Fitting a minibinder to an ImmA/IrrE family metallo-endopeptidase

How do you hold on to a surface where oily side chains lie right beside charged and polar ones? That is the problem posed by this site on an ImmA/IrrE family metallo-endopeptidase from Lacticaseibacillus. Its strands offer phenylalanine, valine and isoleucine, while the neighbouring loops carry arginine, aspartate and glutamine. A binder has to cover the nonpolar patches without leaving polar groups stranded, cut off from both water and a partner.

Here is the target, possibly one domain of the full protein: MNEVALEILNRVMQFAFDHGISVEFARMDREQTPVVNTIRKLIILNSDWPNKNKFPFQAAHELGHILNGDRGQFHYIPRLFRSGVESRANQTALSLIVPMYFDEIDTENANVDKFMEDLAVPIEAKDDGINAIRAFYFDD

And here is the starting minibinder, 75 residues long: MRVRDVLLVRLYTEDGVVQLFVTPRGFDVFFGDDIAFIDPETFEAEYGYDDPDSPRFREAVELAKRLARELARRR

Predicted structure:
């Protein structure tokens, strides 16, 4: 796990703690993504996830579900609507970790590709990442 | 830097995989998109979402309750 990812993970976990949200790790199948209980405010990350640099984003994504008030696994949620819920969780996740990552980086040195590489942010969230970076520097 | 991982126990059924996480606060159950919590003192279940037509999940939770009691006894 690189030093930047570890620092951001510690900040994300501190944020969770400050908001009464539990973050735990469990050994799972290598490809199993995190689980979340949004009612009990519990996040469980997969300690066997191959690229551990993704832990800050994975934790922030599940925090996004809790903070957004998602009860998303209601039996009636269509795949398309569920995709919208995931997109909003990504937006909340990036609104959390972008300020943590860029807080000592001047605007002219901001590099979205480096940010995404350092934290293994999925390519599907790149536009959300760009929007969060713009909001951080320019007060959206 | 984590002191230790929490325990996951998987129960494989014809209807899917019941995942029981043993945490410091009790037992968290996941079965597909459904969630429940089992109180570590009473072993009563609290369901996370309403699902009036989910006998499979109720059966999964009853199985998880039996496992939770067994895990607690062996400690």
């Amino acid at each position: 796990m690189n030093e930047v990812a570890l620092e951001i993970l510690n900040r994300v976990m501190q944020f969770a703690f400050d908001h009464g949200i539990s973050v735990e790790f469990a050994r799972m199948d290598r490809e199993q993504t995190p689980v979340v209980n949004t009612i009990r405010k519990l996040i469980i990350l997969n300690s066997d996830w191959p690229n551990k640099n993704k832990f800050p984003f994975q934790a922030a994504h599940e925090l996004g579900h809790i903070l957004n008030g998602d009860r998303g696994q209601f039996h009636y949620i269509p795949r398309l609507f569920r995709s919208g819920v995931e997109s909003r969780a990504n937006q909340t996740a990036l609104s959390l970790i972008v300020p943590m990552y860029f807080d000592e980086i001047d605007t002219e040195n901001a590099n979205v590709d480096k940010f995404m590489e350092d934290l293994a942010v999925p390519i599907e969230a790149k536009d959300d990442g760009i929007n969060a970076i713009r909001a951080f520097y320019f007060d959206d | 830097m984590r002191v230790r991982d929490v325990l996951l126990v998987r129960l494989y059924t014809e209807d899917g995989v019941v995942q029981l996480f043993v945490t410091p606060r009790g037992f968290d159950v996941f079965f597909g998109d459904d969630i429940a919590f089992i109180d570590p003192e009473t072993f009563e279940a609290e369901y996370g979402y309403d699902d009036p037509d989910s006998p499979r999940f109720r059966e999964a939770v009853e199985l998880a309750k039996r496992l939770a009691r067994e895990l607690a006894r062996r400690r």

All the structures and binding effects here are computed rather than measured, so they may be mistaken.

In the starting model, the binder lays a small sheet and an N-terminal loop against the target, and its Val6 makes a backbone-to-backbone hydrogen bond with target Phe25. Each trial makes one swap in the binder and compares the result with the incumbent, the best design so far.

Trial 1. Ile35→His is predicted to weaken binding sharply. In the incumbent, this isoleucine sits on the binder's fourth strand and rests against target Asn37. With histidine there, the complex has no reliable pose, so we have no new contacts to read. A flat, polar ring may be a poor substitute for a compact, branched hydrocarbon.

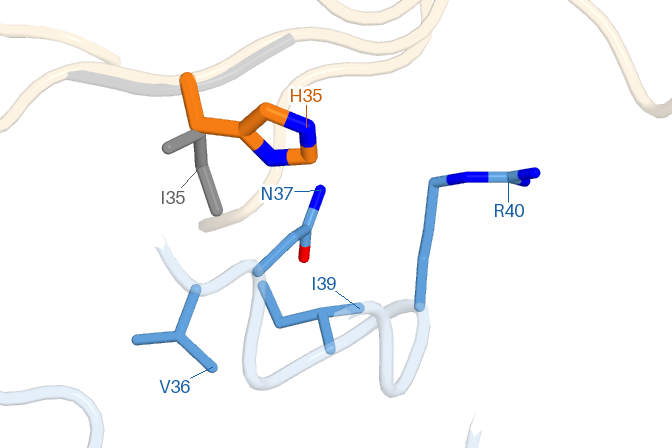
Ile35→His laid onto the incumbent's pose near target Val36, Asn37, Ile39 and Arg40, with the old side chain in gray, the new one in orange and target residues in blue. Throughout, dashed lines are the polar contacts of just the one model drawn; the text goes by what most predictions agree on, which may be fewer bonds.

Trial 2. Phe37→Gln ranks far lower. On the same binder strand, Phe37 lies against target Arg40, and after the swap the model cannot place the binder with confidence. An aromatic face suits arginine, offering a surface for both its carbon chain and its flat, charged tip. Losing that face is a plausible cause.

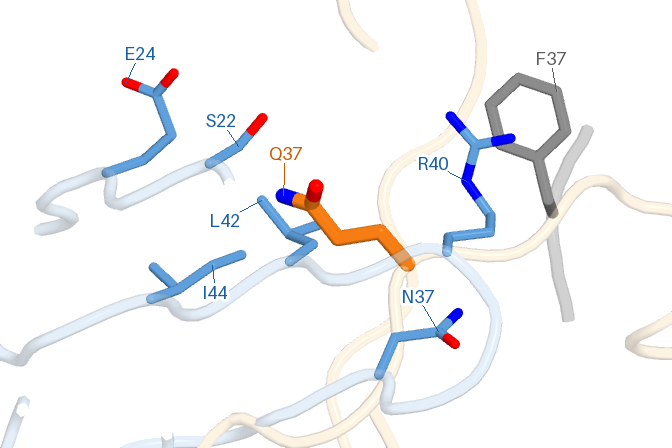
Phe37→Gln on the incumbent's pose, with target Asn37, Arg40, Leu42 and Ile44.

Trial 3. With Gln19→Glu, predicted affinity decreases steeply. Gln19, on the binder's second strand, hydrogen-bonds to target Gln32; the variant yields no trustworthy pose. Glutamate has nearly the same shape, but it is charged and can only accept hydrogen bonds, so this spot may prefer a neutral amide.

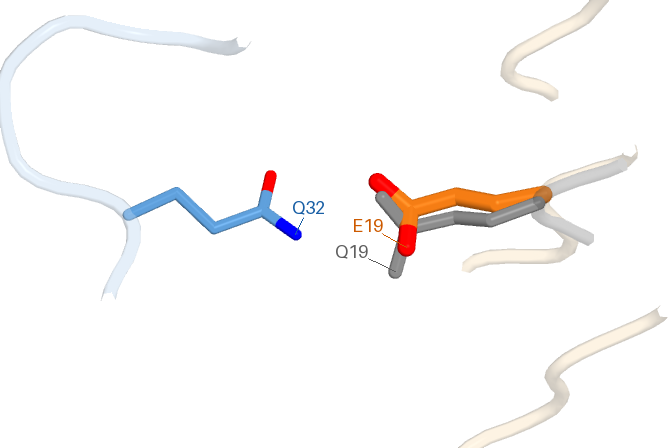
Gln19→Glu on the incumbent's pose, beside target Gln32.

Trial 4. Asp50→Gly also ranks far lower. This binder loop residue has no lasting contact with the target, yet the glycine variant fails to settle into a dependable pose. The contacts do not explain that. Perhaps glycine loosens the loop that holds binder Tyr49 against target Arg71.

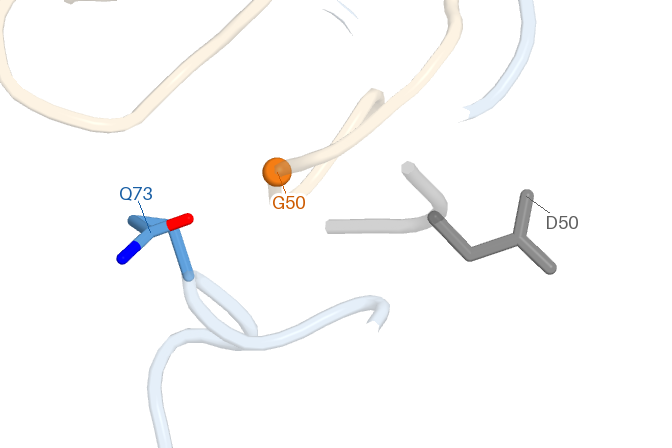
Asp50→Gly on the incumbent's pose, with target Gln73.

Trial 5. Asp5→Glu is predicted to strengthen binding. In the binder's N-terminal loop, the aspartate touches target Phe25 and Ala26 and hydrogen-bonds to target Ser47. Glutamate keeps Phe25 and the hydrogen bond, trades Ala26 for target Arg27, and also nestles against Ser47. Elsewhere, binder Met1 now meets target Leu6, and binder Tyr49 meets target Gly72. The extra methylene probably lets the acid approach a positive charge while keeping its old partner. This variant becomes the incumbent.

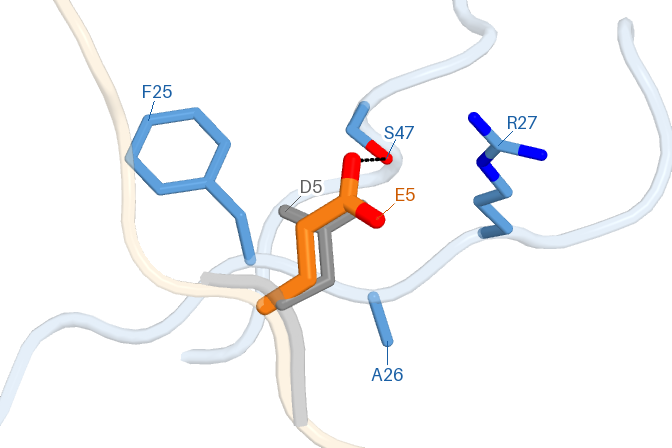
Asp5→Glu with target Phe25, Ala26, Arg27 and Ser47.

Trial 6. Asp51→Glu leaves predicted affinity about where it is. The aspartate, in a binder loop, only grazes target Tyr76, and the glutamate finds no consistent partner. Lengthening an acid seems to achieve little when it has nothing to reach. We keep Asp51.

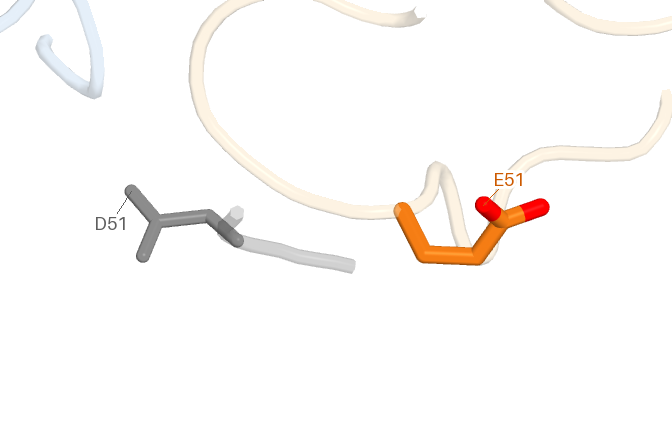
Asp51→Glu, with the old binder laid onto the new pose and no target residue close enough to draw.

Trial 7. Phe21→Tyr ranks level with the incumbent. From the binder's second strand, either ring covers a nonpolar patch made of target Ala26, Met28, Val35 and Ile44. The added hydroxyl hydrogen-bonds to target Gln32, while binder Glu5 loses its packing against target Ser47. These changes may offset each other, or the new bond may be worth little more than one to water. Phe21 stays.

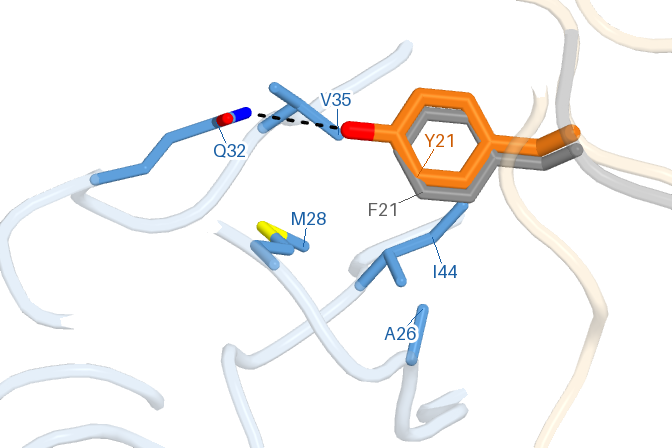
Phe21→Tyr among target Ala26, Met28, Gln32, Val35 and Ile44.

Trial 8. Val3→Leu makes no appreciable difference to predicted binding. Valine, in the binder's N-terminal loop, leans on target Phe25. Leucine does too, and extends to Phe55 on a target helix. Hydrocarbon suits these aromatic neighbours, but the added touch is apparently too little to matter, and the swap is not kept.

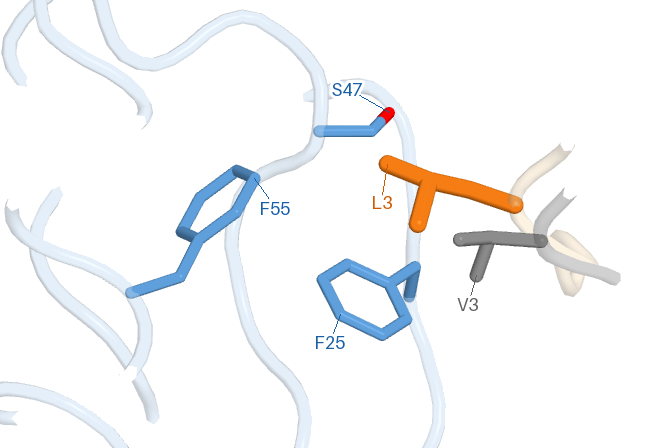
Val3→Leu with target Phe25, Ser47 and Phe55.

Trial 9. Val3→Gln is predicted to weaken binding. Glutamine still lies against target Phe25 but picks up no new partner, and binder Glu5 no longer packs against target Ser47. The likely cost is a polar amide set on a nonpolar surface, giving up water without gaining a hydrogen bond.

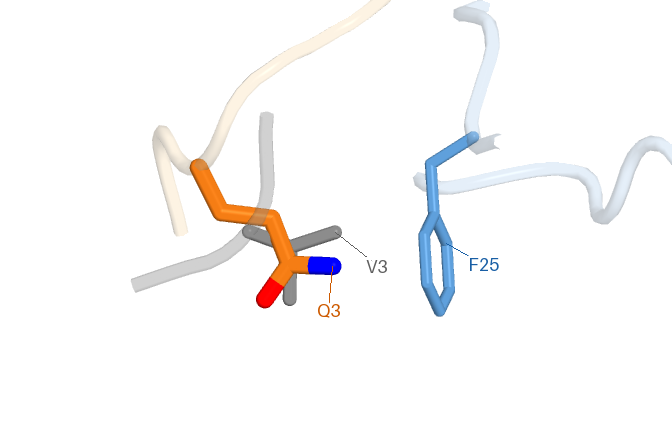
Val3→Gln against target Phe25.

Trial 10. For Met1→Tyr, predicted affinity decreases. The binder's first residue rests on Leu6 in a target helix, whereas tyrosine leaves that leucine and lies against target Met13. Flexible methionine may adapt to the Leu6 surface in a way that a rigid ring cannot.

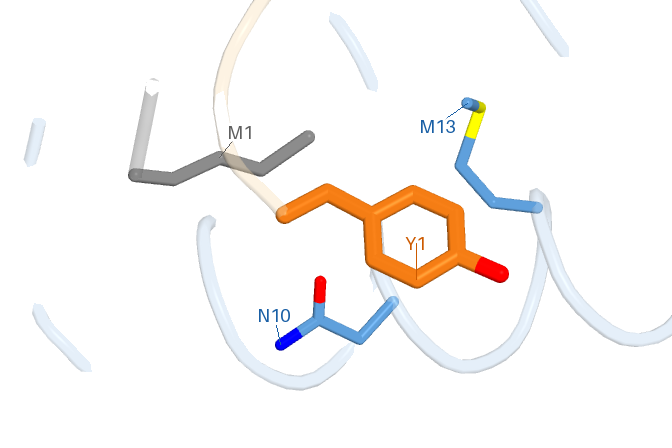
Met1→Tyr, with the old binder laid onto the new pose, near target Asn10 and Met13.

Trial 11. Ile35→Glu ranks far below the incumbent. As with histidine, the isoleucine's contact with target Asn37 gives way to a complex that cannot be placed reliably. An asparagine might look like an invitation to a polar partner, but the binder seems to need the close fit of isoleucine here, and burying a charge would add its own cost.

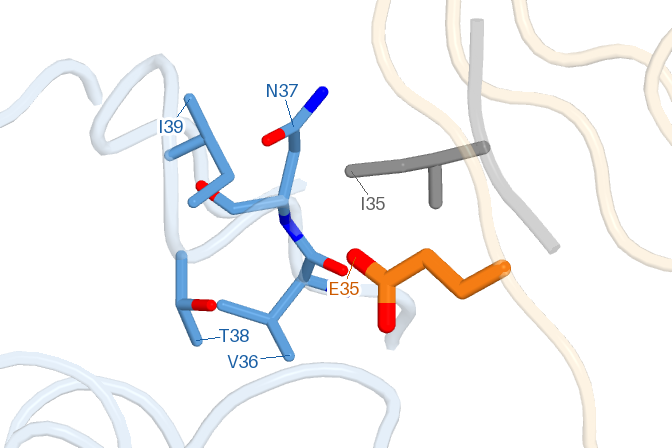
Ile35→Glu on the incumbent's pose, near target Val36, Asn37, Thr38 and Ile39.

Trial 12. With Val3→Phe, predicted affinity increases. Where valine touches only target Phe25, the ring reaches target Leu9 and Phe55 as well, bridging the strand and the nearby helices. Set this beside leucine, which changes little, and glutamine, which ranks lower. The inference is that this hollow wants a nonpolar side chain large enough to fill it. Phe3 joins Glu5 in the new incumbent.

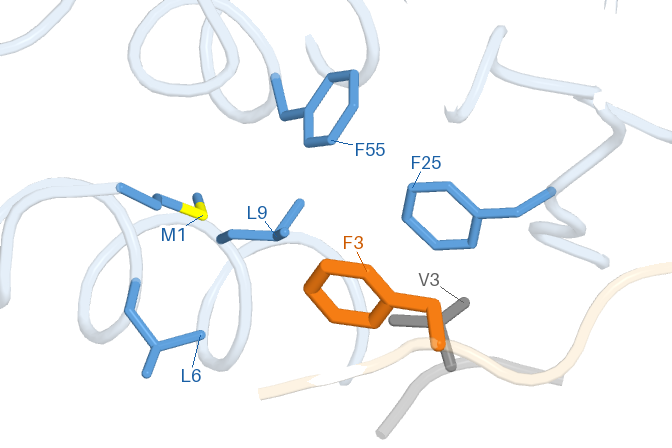
Val3→Phe among target Met1, Leu6, Leu9, Phe25 and Phe55.

Trial 13. Val6→Ile ranks about the same. Both versions of this binder loop residue lie against target Glu24 and make the backbone hydrogen bond to target Phe25. Isoleucine additionally reaches target Ala26 and Ile44, to no clear benefit. The backbone pairing may be what counts most, and either branched residue supports it. We stay with valine.

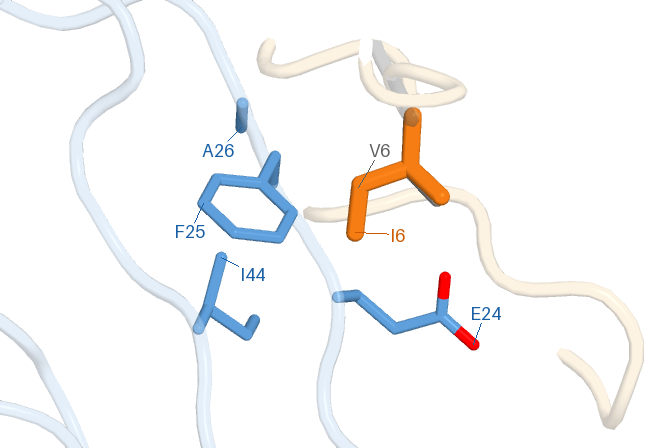
Val6→Ile with target Glu24, Phe25, Ala26 and Ile44.

Trial 14. Arg25→Tyr is predicted to weaken binding greatly. This binder loop arginine hydrogen-bonds to target Ser22, although it sits close to the like charge of target Arg40. Tyrosine removes that repulsion but loses the hydrogen bond, and merely brushes target Ser22, Glu24 and Arg40. The long, flexible donor apparently contributes more than its awkward neighbour costs.

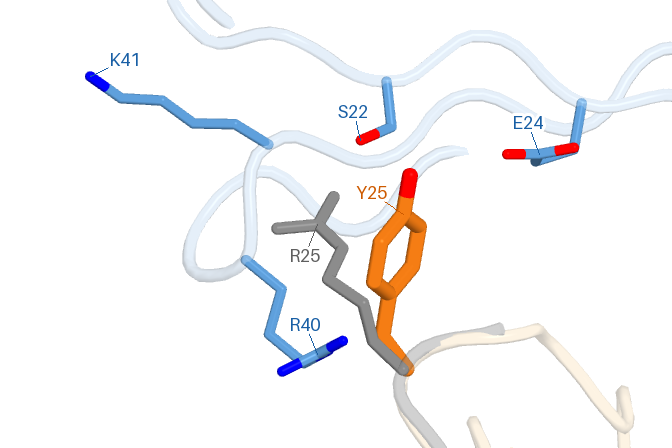
Arg25→Tyr near target Ser22, Glu24, Arg40 and Lys41.

Trial 15. After Ser54→Asn, predicted affinity is essentially unchanged. Neither residue in this binder loop keeps in touch with the target. Exchanging one small polar group for another away from the interface would be expected to do little, and the incumbent stands.

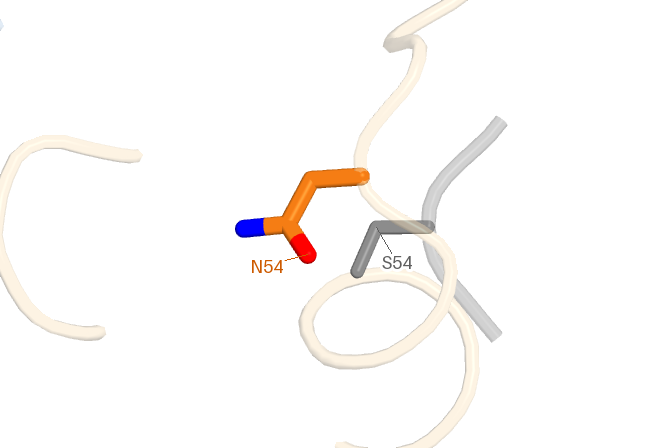
Ser54→Asn, with no target residue near enough to draw.

Trial 16. Phe37→Ala brings a large decrease in predicted affinity. The binder gives up the ring that lies on target Arg40, and no convincing pose emerges. Polar glutamine and small, nonpolar alanine have now fared alike, which suggests that the broad aromatic surface is what matters.

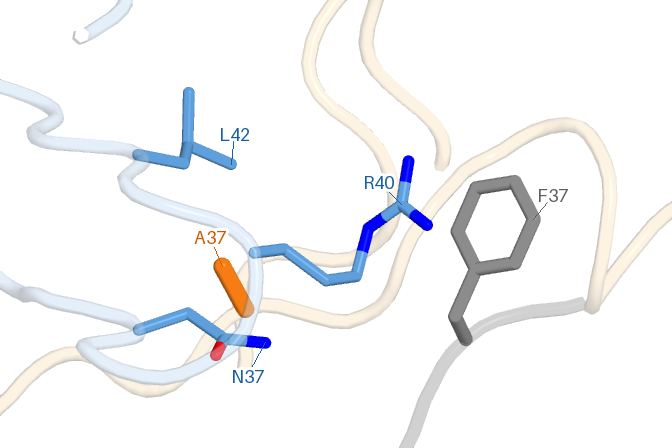
Phe37→Ala on the incumbent's pose, with target Asn37, Arg40 and Leu42.

Trial 17. Ile35→Leu ranks far lower. Leucine still lies against target Asn37, just as isoleucine does, so the contacts alone do not account for the drop. Nor can polarity, since the two are isomers. Isoleucine branches right next to the backbone, which favors a strand, and histidine, glutamate and leucine all lack that feature. Shape may therefore be the common explanation.

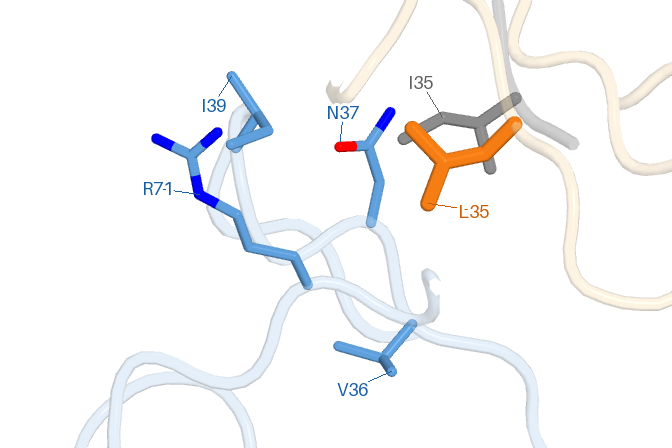
Ile35→Leu near target Val36, Asn37, Ile39 and Arg71.

Trial 18. Gln19→Glu, now made in the binder carrying Phe3 and Glu5, is predicted to weaken binding, though less severely than in trial 3. This time there is a pose, and glutamate keeps the hydrogen bond to target Gln32. That points toward the charge as the problem, perhaps because it is costly to shield from water or because target Asp29 lies in the same loop. Gln19 stays.

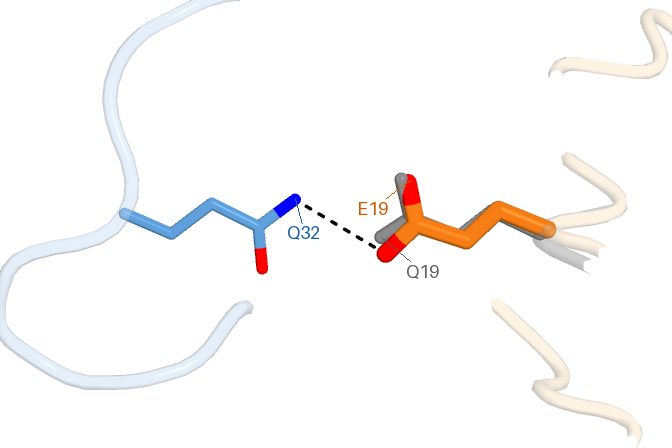
Gln19→Glu beside target Gln32.

The best design overall is the one from trial 12, which carries Val3→Phe/Asp5→Glu. It ranks far higher than the start, and its interface is predicted with confidence.

Here is its sequence: MRFREVLLVRLYTEDGVVQLFVTPRGFDVFFGDDIAFIDPETFEAEYGYDDPDSPRFREAVELAKRLARELARRR

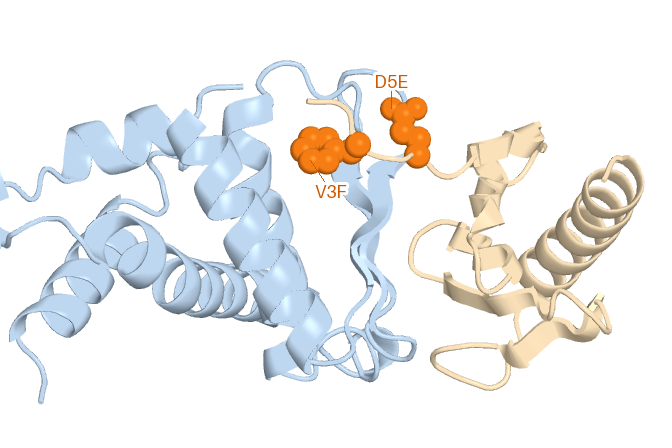
The whole final complex, with the target in pale blue, the binder in pale orange and the side chains changed by Val3→Phe/Asp5→Glu as orange spheres.

So what does this target want from a binder? At the binder's N-terminus, the predictions favor a large aromatic residue at position 3, among target Leu9, Phe25 and Phe55. They favor glutamate at position 5, which in the final model forms a salt bridge with target Arg27 and a hydrogen bond to target Ser47. Methionine is preferred to tyrosine at position 1, and either valine or isoleucine serves at position 6, where the backbone pairs with target Phe25.

Across the rest of the binder, they favor phenylalanine or tyrosine at 21 over the nonpolar patch, neutral glutamine at 19 facing target Gln32, arginine at 25 reaching target Ser22, isoleucine at 35 against target Asn37, and phenylalanine at 37 against target Arg40. The model also has binder Arg10 and Asp28 in salt bridges with target Asp29 and Arg40, respectively, and binder Leu8, Phe30 and Tyr49 packed against the target, though no trial tests them.

The predictions argue against a polar amide at binder position 3, an acid at 19, tyrosine at 25, glycine at 50, removing the ring at 37, and even a change as mild as leucine at 35. Nor do they reward every added contact: the swaps they favor fill a nonpolar hollow or bring a charge within reach of its partner.